Designing a minibinder against a FAS1-like dehydratase domain

The target is a FAS1-like dehydratase domain-containing protein from Bacillales.

Target sequence: MEQEFHYAPFVVEAGKIREFALAIGLRNPVYFNKEAAVDAGYRDIPAPPTYTTVIDFWNERDFYQLFAVWGLDPNDILHGEQSFEYEQDIISGDVISAKAVLTDRFDKKDKRFYLIETTYRNQDHEVVCIGRATLIERREQHGAEIAGHRKTSTRAD

Starting binder sequence: MKLKILKIKILSDPPLKDIEIYKAAAQAIAAAAAELEYKKDGVREITLKKKGNKYKIIEVKVEN

Here is the predicted structure of the unmutated complex.
């Protein structure tokens, strides 16, 4: 059960950071203005916390393709918990490579749990963030019987 | 960045039935978390709950 998924390399762009910040209501000037970011001690405009969600969901090869490759049906999946461990800032101009690994899969009652660890690395191959997600799949039994037909039960001996 | 660990609990989240709706929900979750996390160091744990068509922060824990 060693499944990996590689997101597409993602170029962190100041314009996208500004749009994300506006969309989510951030007001700190560091997200909008390079001079403000430099005055605050950043090399350039930083990505806000949780910007990795943009990498996961608004990428050329994204979280939905992860479902397709891993054979998961998004209609049956709930997002349980998410954590991010930050190692370095993500800065405008960085190119982020992300790899998701299925670290555990187990069944509990009528649910299947998927533990996913995603490692985000910059262009220098340094870890900038580690994301951990719990996905919960409701295991649906095929409870619908074929109505009105004789059921054939044959075993080869 | 002074934030080290951000944990997000999601209560009453809809299934991933429509990827576009899920992208919108993920963006709303990110917005709520990021606004709170910018201003403080350390570990943050944020609990989000779906209320109607929106996600709301119902609890924030801070560990220094």
């Amino acid at each position: 059960m060693e499944q990996e998924f590689h997101y597409a390399p993602f170029v962190v762009e100041a314009g996208k950071i500004r749009e994300f910040a506006l969309a989510i209501g951030l007001r700190n000037p560091v997200y909008f203005n390079k001079e403000a970011a430099v005055d605050a001690g950043y090399r350039d405009i930083p990505a806000p916390p949780t910007y990795t969600t943009v990498i996961d969901f608004w990428n050329e090869r994204d979280f939905y393709q992860l479902f397709a490759v891993w054979g998961l049906d998004p209609n049956d999946i709930l997002h349980g918990e998410q954590s991010f461990e930050y190692e370095q800032d993500i800065i405008s101009g960085d190119v982020i490579s992300a790899k998701a690994v299925l670290t555990d899969r187990f069944d509990k009652k009528d649910k299947r749990f998927y533990l996913i660890e995603t490692t985000y690395r910059n262009q220098d191959h340094e870890v900038v963030c580690i994301g951990r997600a719990t996905l919960i799949e409701r295991r649906e039994q095929h409870g619908a019987e074929i109505a009105g037909h004789r059921k054939t039960s044959t075993r080869a001996d | 960045m002074k934030l080290k660990i951000l944990k997000i609990k999601i209560l009453s989240d809809p299934p991933l039935k429509d990827i576009e709706i899920y992208k919108a929900a993920a963006q709303a979750i990110a917005a709520a978390a990021a606004e709170l996390e910018y201003k403080k160091d350390g570990v943050r744990e944020i609990t989000l709950k779906k209320k109607g068509n929106k996600y709301k922060i119902i609890e924030v824990k801070v560990e220094n």

All structures and effects on binding here are computed rather than measured, and may be mistaken.

1. Against the parent (the best design so far, here the starting binder), the L6I+V43D variant loses on predicted affinity. The swaps branch a strand side chain closer to the backbone and put a charge in a loop. Neither sequence can be placed reliably on the target, so contacts cannot explain the difference. The parent stays.

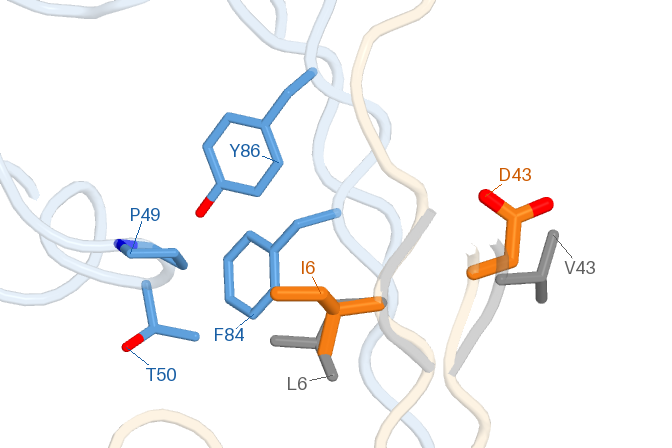
L6I+V43D near target P49, T50, F84 and Y86, with old side chains gray, new ones orange and target residues blue. These views use one predicted model apiece and draw its polar contacts as dashes; the description keeps to bonds found in a majority of the models.

2. With I5M+A30V, the binder appears in the model to bind about as tightly. Both positions, one in the first strand and one in the helix, remain hydrophobic, and the binder still has no dependable placement. Neither swap is kept.

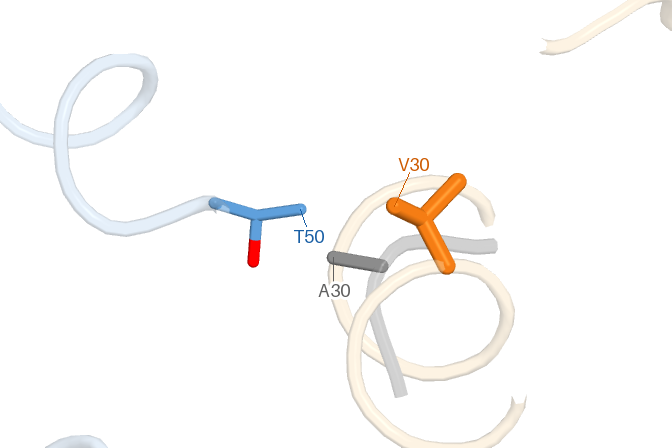
A30V near target T50, with the old binder overlaid on the new pose.

3. Upon I5K+K9I+I10L+L36V, the complex is predicted to form far more readily. A defined pose emerges. In the binder's first strand, K5 lies against target E85 and I9 grazes target G80 and E81. Just beyond, L10 rests on target H79 and G80 and forms a backbone hydrogen bond with G80, while V36 in the helix meets target P49. Lysine suits an acidic neighbor, and exchanging the polar and nonpolar characters of positions 5 and 9 may help the binder's strand line up with the target's. No single swap can take the credit, and all four pass into the new parent.

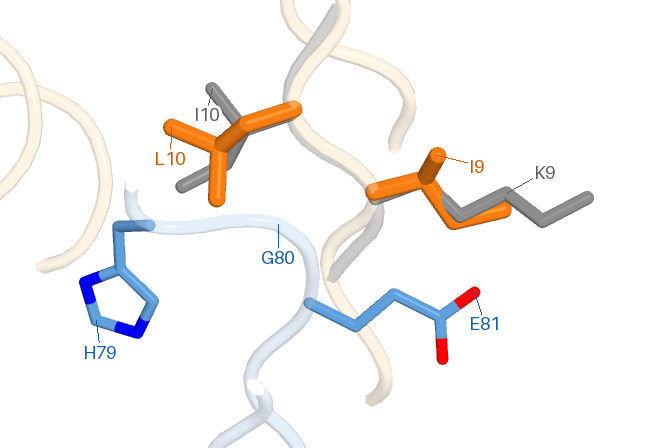
I10L and K9I beside target H79, G80 and E81.

4. Once L3M+L6A+L10M+A26V is introduced, the predicted interaction weakens sharply. The pose becomes uncertain again. In the parent, L3 touches target P49 and Y86, L6 covers target F84 and Y86, L10 sits by target H79, and the helix residue A26 fits against target F57. Alanine may leave the aromatic rings under position 6 exposed, and valine may crowd position 26, but these effects cannot be separated. The swaps are discarded.

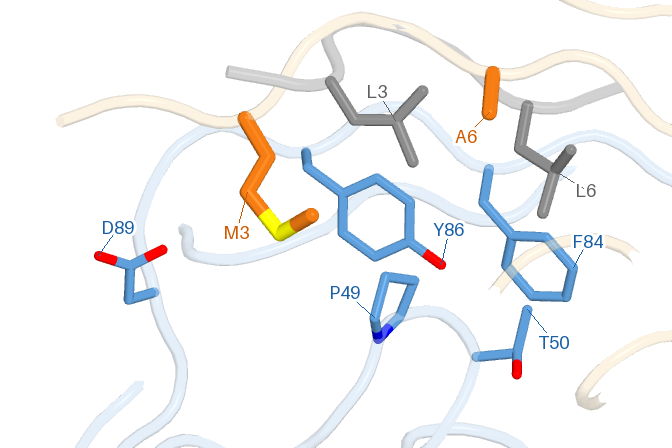
L6A and L3M with target P49, T50, F84, Y86 and D89.

5. Once K4R+L6F is made, the binder is expected to grip the target far more loosely than the parent does. The parent's K4 and L6 form backbone hydrogen bonds with target Y86 and F84, respectively, whereas the variant has no trustworthy pose. Arginine preserves the charge, so the bulkier ring at position 6 is the likelier culprit. Leucine may fit there particularly well, although no replacement is tested alone. The parent stands.

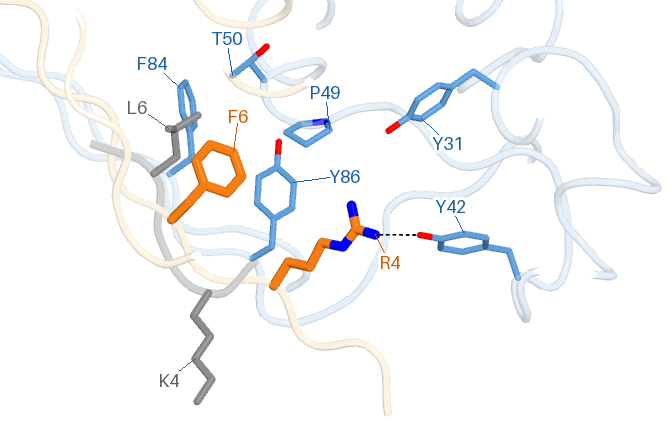
L6F and K4R with target Y31, Y42, P49, T50, F84 and Y86.

6. If S12L+K17T+A31Y+E37Q is applied, predicted binding goes down steeply. Again no reliable pose remains. In the parent, S12 only brushes target L78, but loop residue K17 forms a salt bridge with target D76. Along the helix, A31 nestles against target I24, and E37 hydrogen-bonds to target N28 and Y31. Removing these charges and forcing a tyrosine into alanine's space could each do harm. None of the swaps is retained.

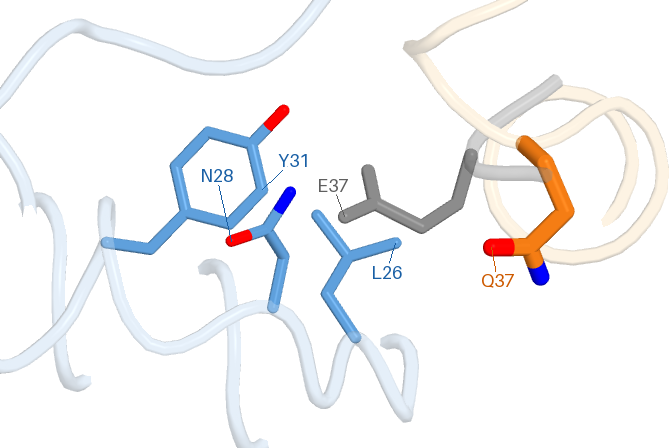
E37Q beside target L26, N28 and Y31.

7. Against the parent, the L10G+I19K variant wins on predicted affinity. G10 gives up leucine's packing on target H79 and G80 but keeps the backbone bond to G80, suggesting that a large side chain is dispensable here. In the helix, I19 had touched target Y64 and P74; K19 still lies along Y64 and adds a salt bridge to target D62. Lysine's long carbon chain and charged tip suit such a mixed surface.

The pose also shifts. Binder I8 gains contact with target Q82, and binder L11 and S12 with target H79, while binder L6, Y22 and A26 lose packing against target F84, F67 and F57, respectively. The benefit may therefore come from the whole rearrangement. Both swaps enter the new parent.

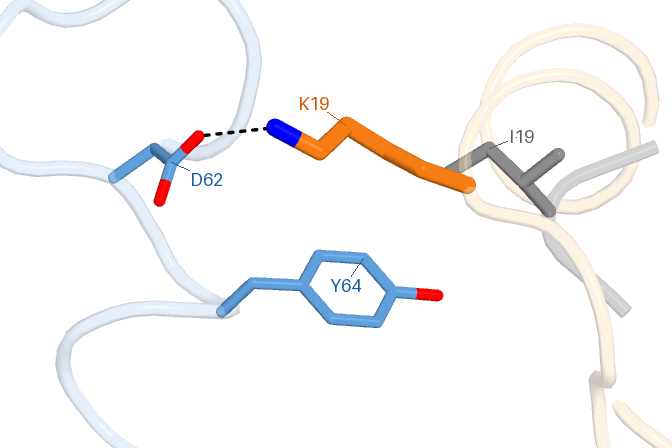
I19K with target D62 and Y64, the old binder overlaid on the new pose.

8. With K5A+S12T, the binder appears in the model to bind far less tightly. Alanine has little reach toward target E85, against which K5 had rested. In the binder's loop, T12 only skims target H79 and lacks the backbone bond that S12 made to it. Losing a long, positive side chain beside an acid is a plausible cause, and threonine's branch may also disturb the loop. The parent is unchanged.

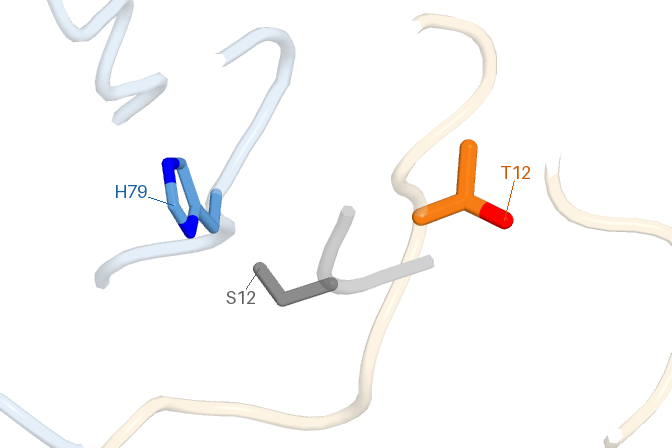
S12T beside target H79, the old binder overlaid on the new pose.

9. Upon L16E+A33M, the complex is predicted to form far less readily. Loop residue L16 had lightly touched target Y64, P74 and I77, a largely nonpolar patch where glutamate finds no lasting contact. In the helix, M33 reaches target L26 and P49, which alanine did not. However, the pose moves, and binder I8, K19 and K23 lose their packing against target Q82, Y64 and W58, respectively. Both swaps are dropped.

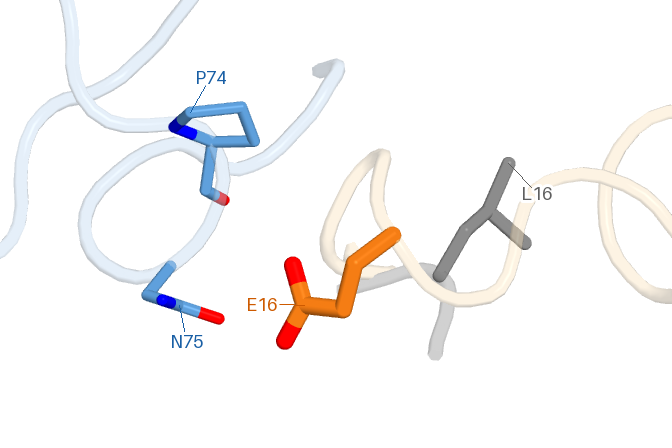
L16E near target P74 and N75, the old binder overlaid on the new pose.

10. Once K7H+K23P is introduced, the modelled interaction weakens greatly. In the strand, H7 still touches target S83, but lysine's salt bridge to target E81 gives way to a hydrogen bond. In the helix, K23 had lain across target F57 and W58, whereas P23 merely brushes target Y64. Proline also lacks the backbone NH that a helix uses, and distortion could explain why binder A31 leaves target I24. The parent stays.

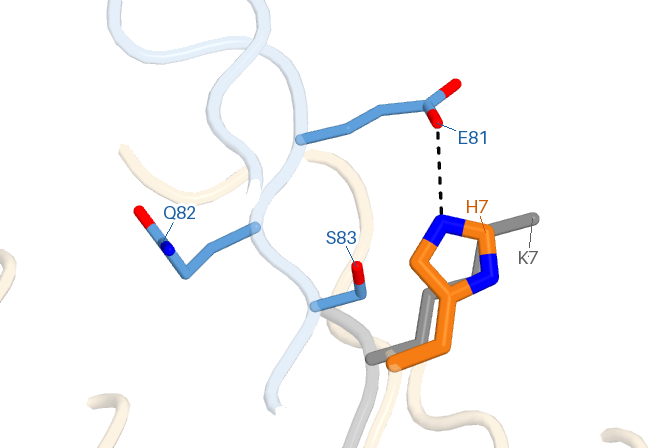
K7H with target E81, Q82 and S83.

11. Once I8V+L16E is made, the binder is expected to grip the target much more loosely than the parent does. V8 keeps the backbone bond to target Q82 but loses isoleucine's side-chain packing there. E16 again finds no steady partner, and binder Y22 loses contact with target H79. Two large losses now share L16E, suggesting that this site tolerates an acid poorly, though the accompanying swaps may contribute. Neither swap is kept.

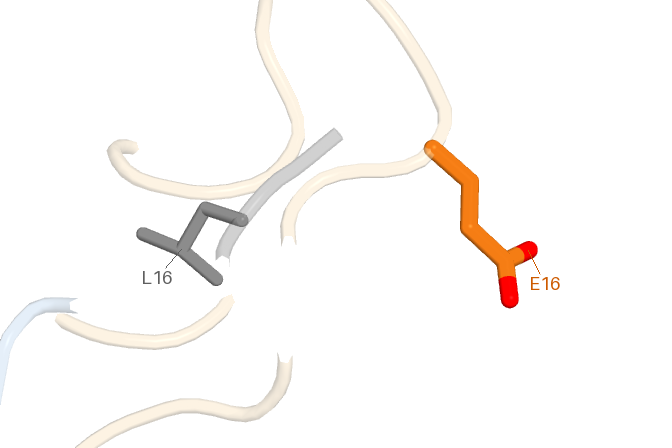
L16E, with the old binder overlaid on the new pose and no target residue close enough to draw.

12. If M1F+D13Y+I29Q+E35Q is applied, computed binding goes down markedly. The parent's M1 lies against target P49 and Y86 and makes backbone hydrogen bonds to target Y42 and D89; F1 holds none of these. In the helix, Q29 loses isoleucine's light touch on target T50, and neutral Q35 cannot preserve the salt bridge to target R27. Binder Y13 gains packing against target H79, but neighboring backbone bonds to target H79 and G80 disappear. Losses at several anchors probably add up, and the variant is set aside.

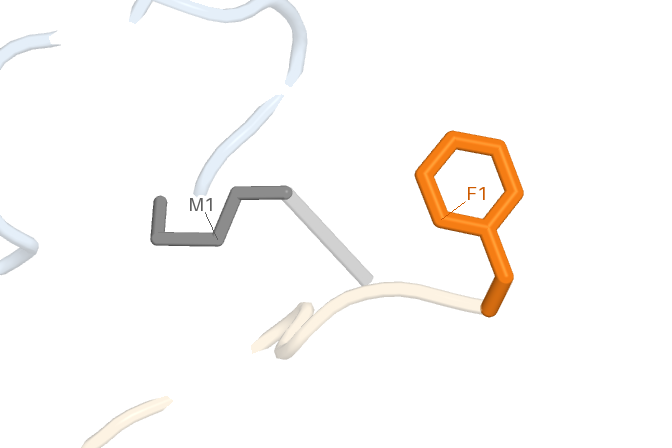
M1F, with the old binder overlaid on the new pose and no target residue near enough to draw.

13. Against the parent, the K5R+I9L+L16Y+K23M variant roughly ties on predicted affinity. Y16 reaches into a pocket lined by target F57, F63, F67, P74, I77, H79 and L135, and hydrogen-bonds to H79. Binder L9 settles against target E81, and M23 against target T53, V54 and W58. Meanwhile, R5 only grazes target E85, and binder G10 loses its bond to target G80. Gains and losses may cancel; a well-filled pocket does not guarantee a better design. The parent is retained.

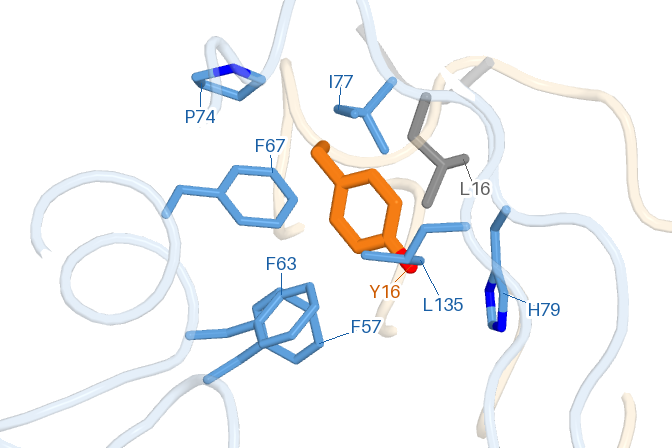
L16Y among target F57, F63, F67, P74, I77, H79 and L135, the old binder overlaid on the new pose.

14. With P14K+Y38A, the binder appears in the model to bind about as tightly. Loop position 14 stays at the fringe, near target L78. A38 loses tyrosine's contacts with target R27 and N28, while binder L16 and K17 gain backbone bonds to target P74. Either the tyrosine contributes little or the loop compensates. Neither swap goes forward.

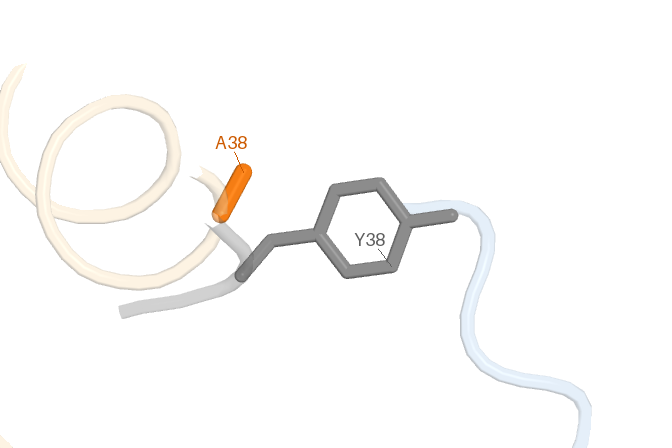
Y38A, with the old binder overlaid on the new pose and no target residue within drawing range.

15. Upon K19L+Q27K, the complex is predicted to form less readily. L19 touches target F57 and Y64 but cannot form the salt bridge to target D62. Further along the helix, K27 keeps glutamine's contact with target I24 and adds target W58. Lysine at 19 has now fared better than both isoleucine and leucine, which suggests that its charge helps, although each comparison includes another swap. The parent stands.

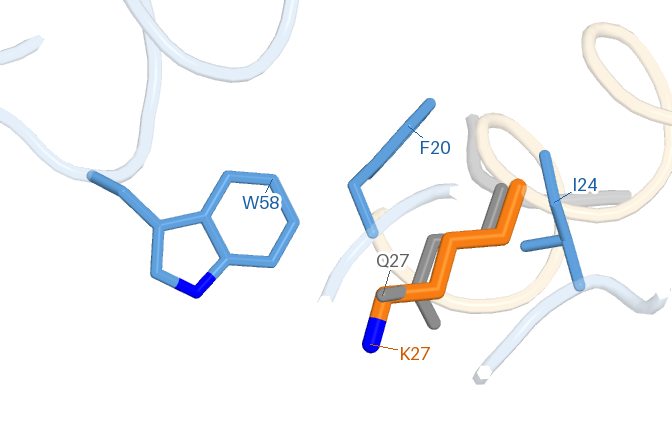
Q27K with target F20, I24 and W58.

16. Once L3I+V62T is introduced, the predicted interaction strengthens. I3 touches target P49 and Y86 more lightly than leucine did, and position 62, in the binder's third strand, makes no steady target contact before or after. Elsewhere, binder I9 and L11 gain packing on target E81, and L11 on target G80 too, while binder G10 and S12 lose their backbone bonds to the target. These contacts do not clearly explain the gain. Both swaps join the new parent.

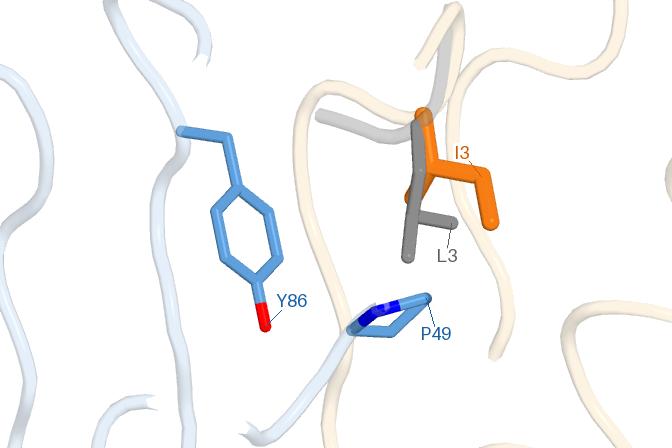
L3I beside target P49 and Y86.

17. Once Y22V+A34V is made, the binder is expected to grip the target more tightly than the parent does. V22 keeps tyrosine's contact with target F57 but gives up target H79. V34 fits against target I24 and P49, where alanine had only grazed target L26. Binder A26 now meets target F20, binder Q27 moves from target I24 to A23, and binder A30 reaches target I24. Trimming one part of the helix while filling out another may seat it more evenly on this hydrophobic surface. Both swaps are kept.

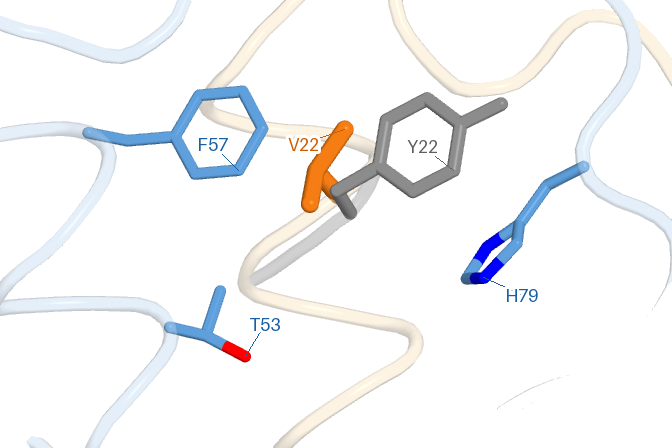
Y22V with target T53, F57 and H79.

The design from step 17 is the best overall, with a confidently modelled interface and far better predicted binding than the start. It carries L3I+I5K+K9I+I10G+I19K+Y22V+A34V+L36V+V62T.

Final binder sequence: MKIKKLKIIGLSDPPLKDKEIVKAAAQAIAAAAVEVEYKKDGVREITLKKKGNKYKIIEVKTEN

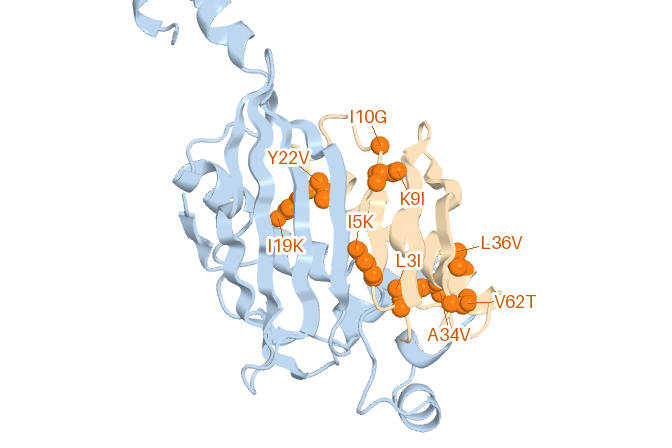
The final complex, with the target pale blue, the binder pale orange and side chains that differ from the start as orange spheres.

The predictions favor a binder that pairs with the target's strand while laying a helix alongside. Binder K4, L6, I8 and L11 form backbone bonds with target Y86, F84, Q82 and G80, respectively. Leucine at 6 and isoleucine at 8 cover target F84, lysines at 5 and 7 suit the acidic target E85 and E81, and binder M1 anchors the end near target P49 and Y86. Binder position 16 favors a nonpolar or aromatic side chain facing target F63 and F67.

On the binder's helix, the predictions favor long side chains at 19 and 23 against the target's aromatic patch of F57, W58 and Y64. Lysine serves at both, although the final model no longer shows the salt bridge to target D62. Compact alanines and valines at 22, 26, 30, 31 and 34 fit target F57, F20, I24 and P49, and glutamate at 35 pairs with target R27.

The models argue against an acid at binder position 16, proline at 23, bulky rings at 1, 6 or 31, shortened side chains at 5, 6 or 8, and removing the charge at 7, 19 or 35. Because every step combines swaps, each of these preferences remains an inference.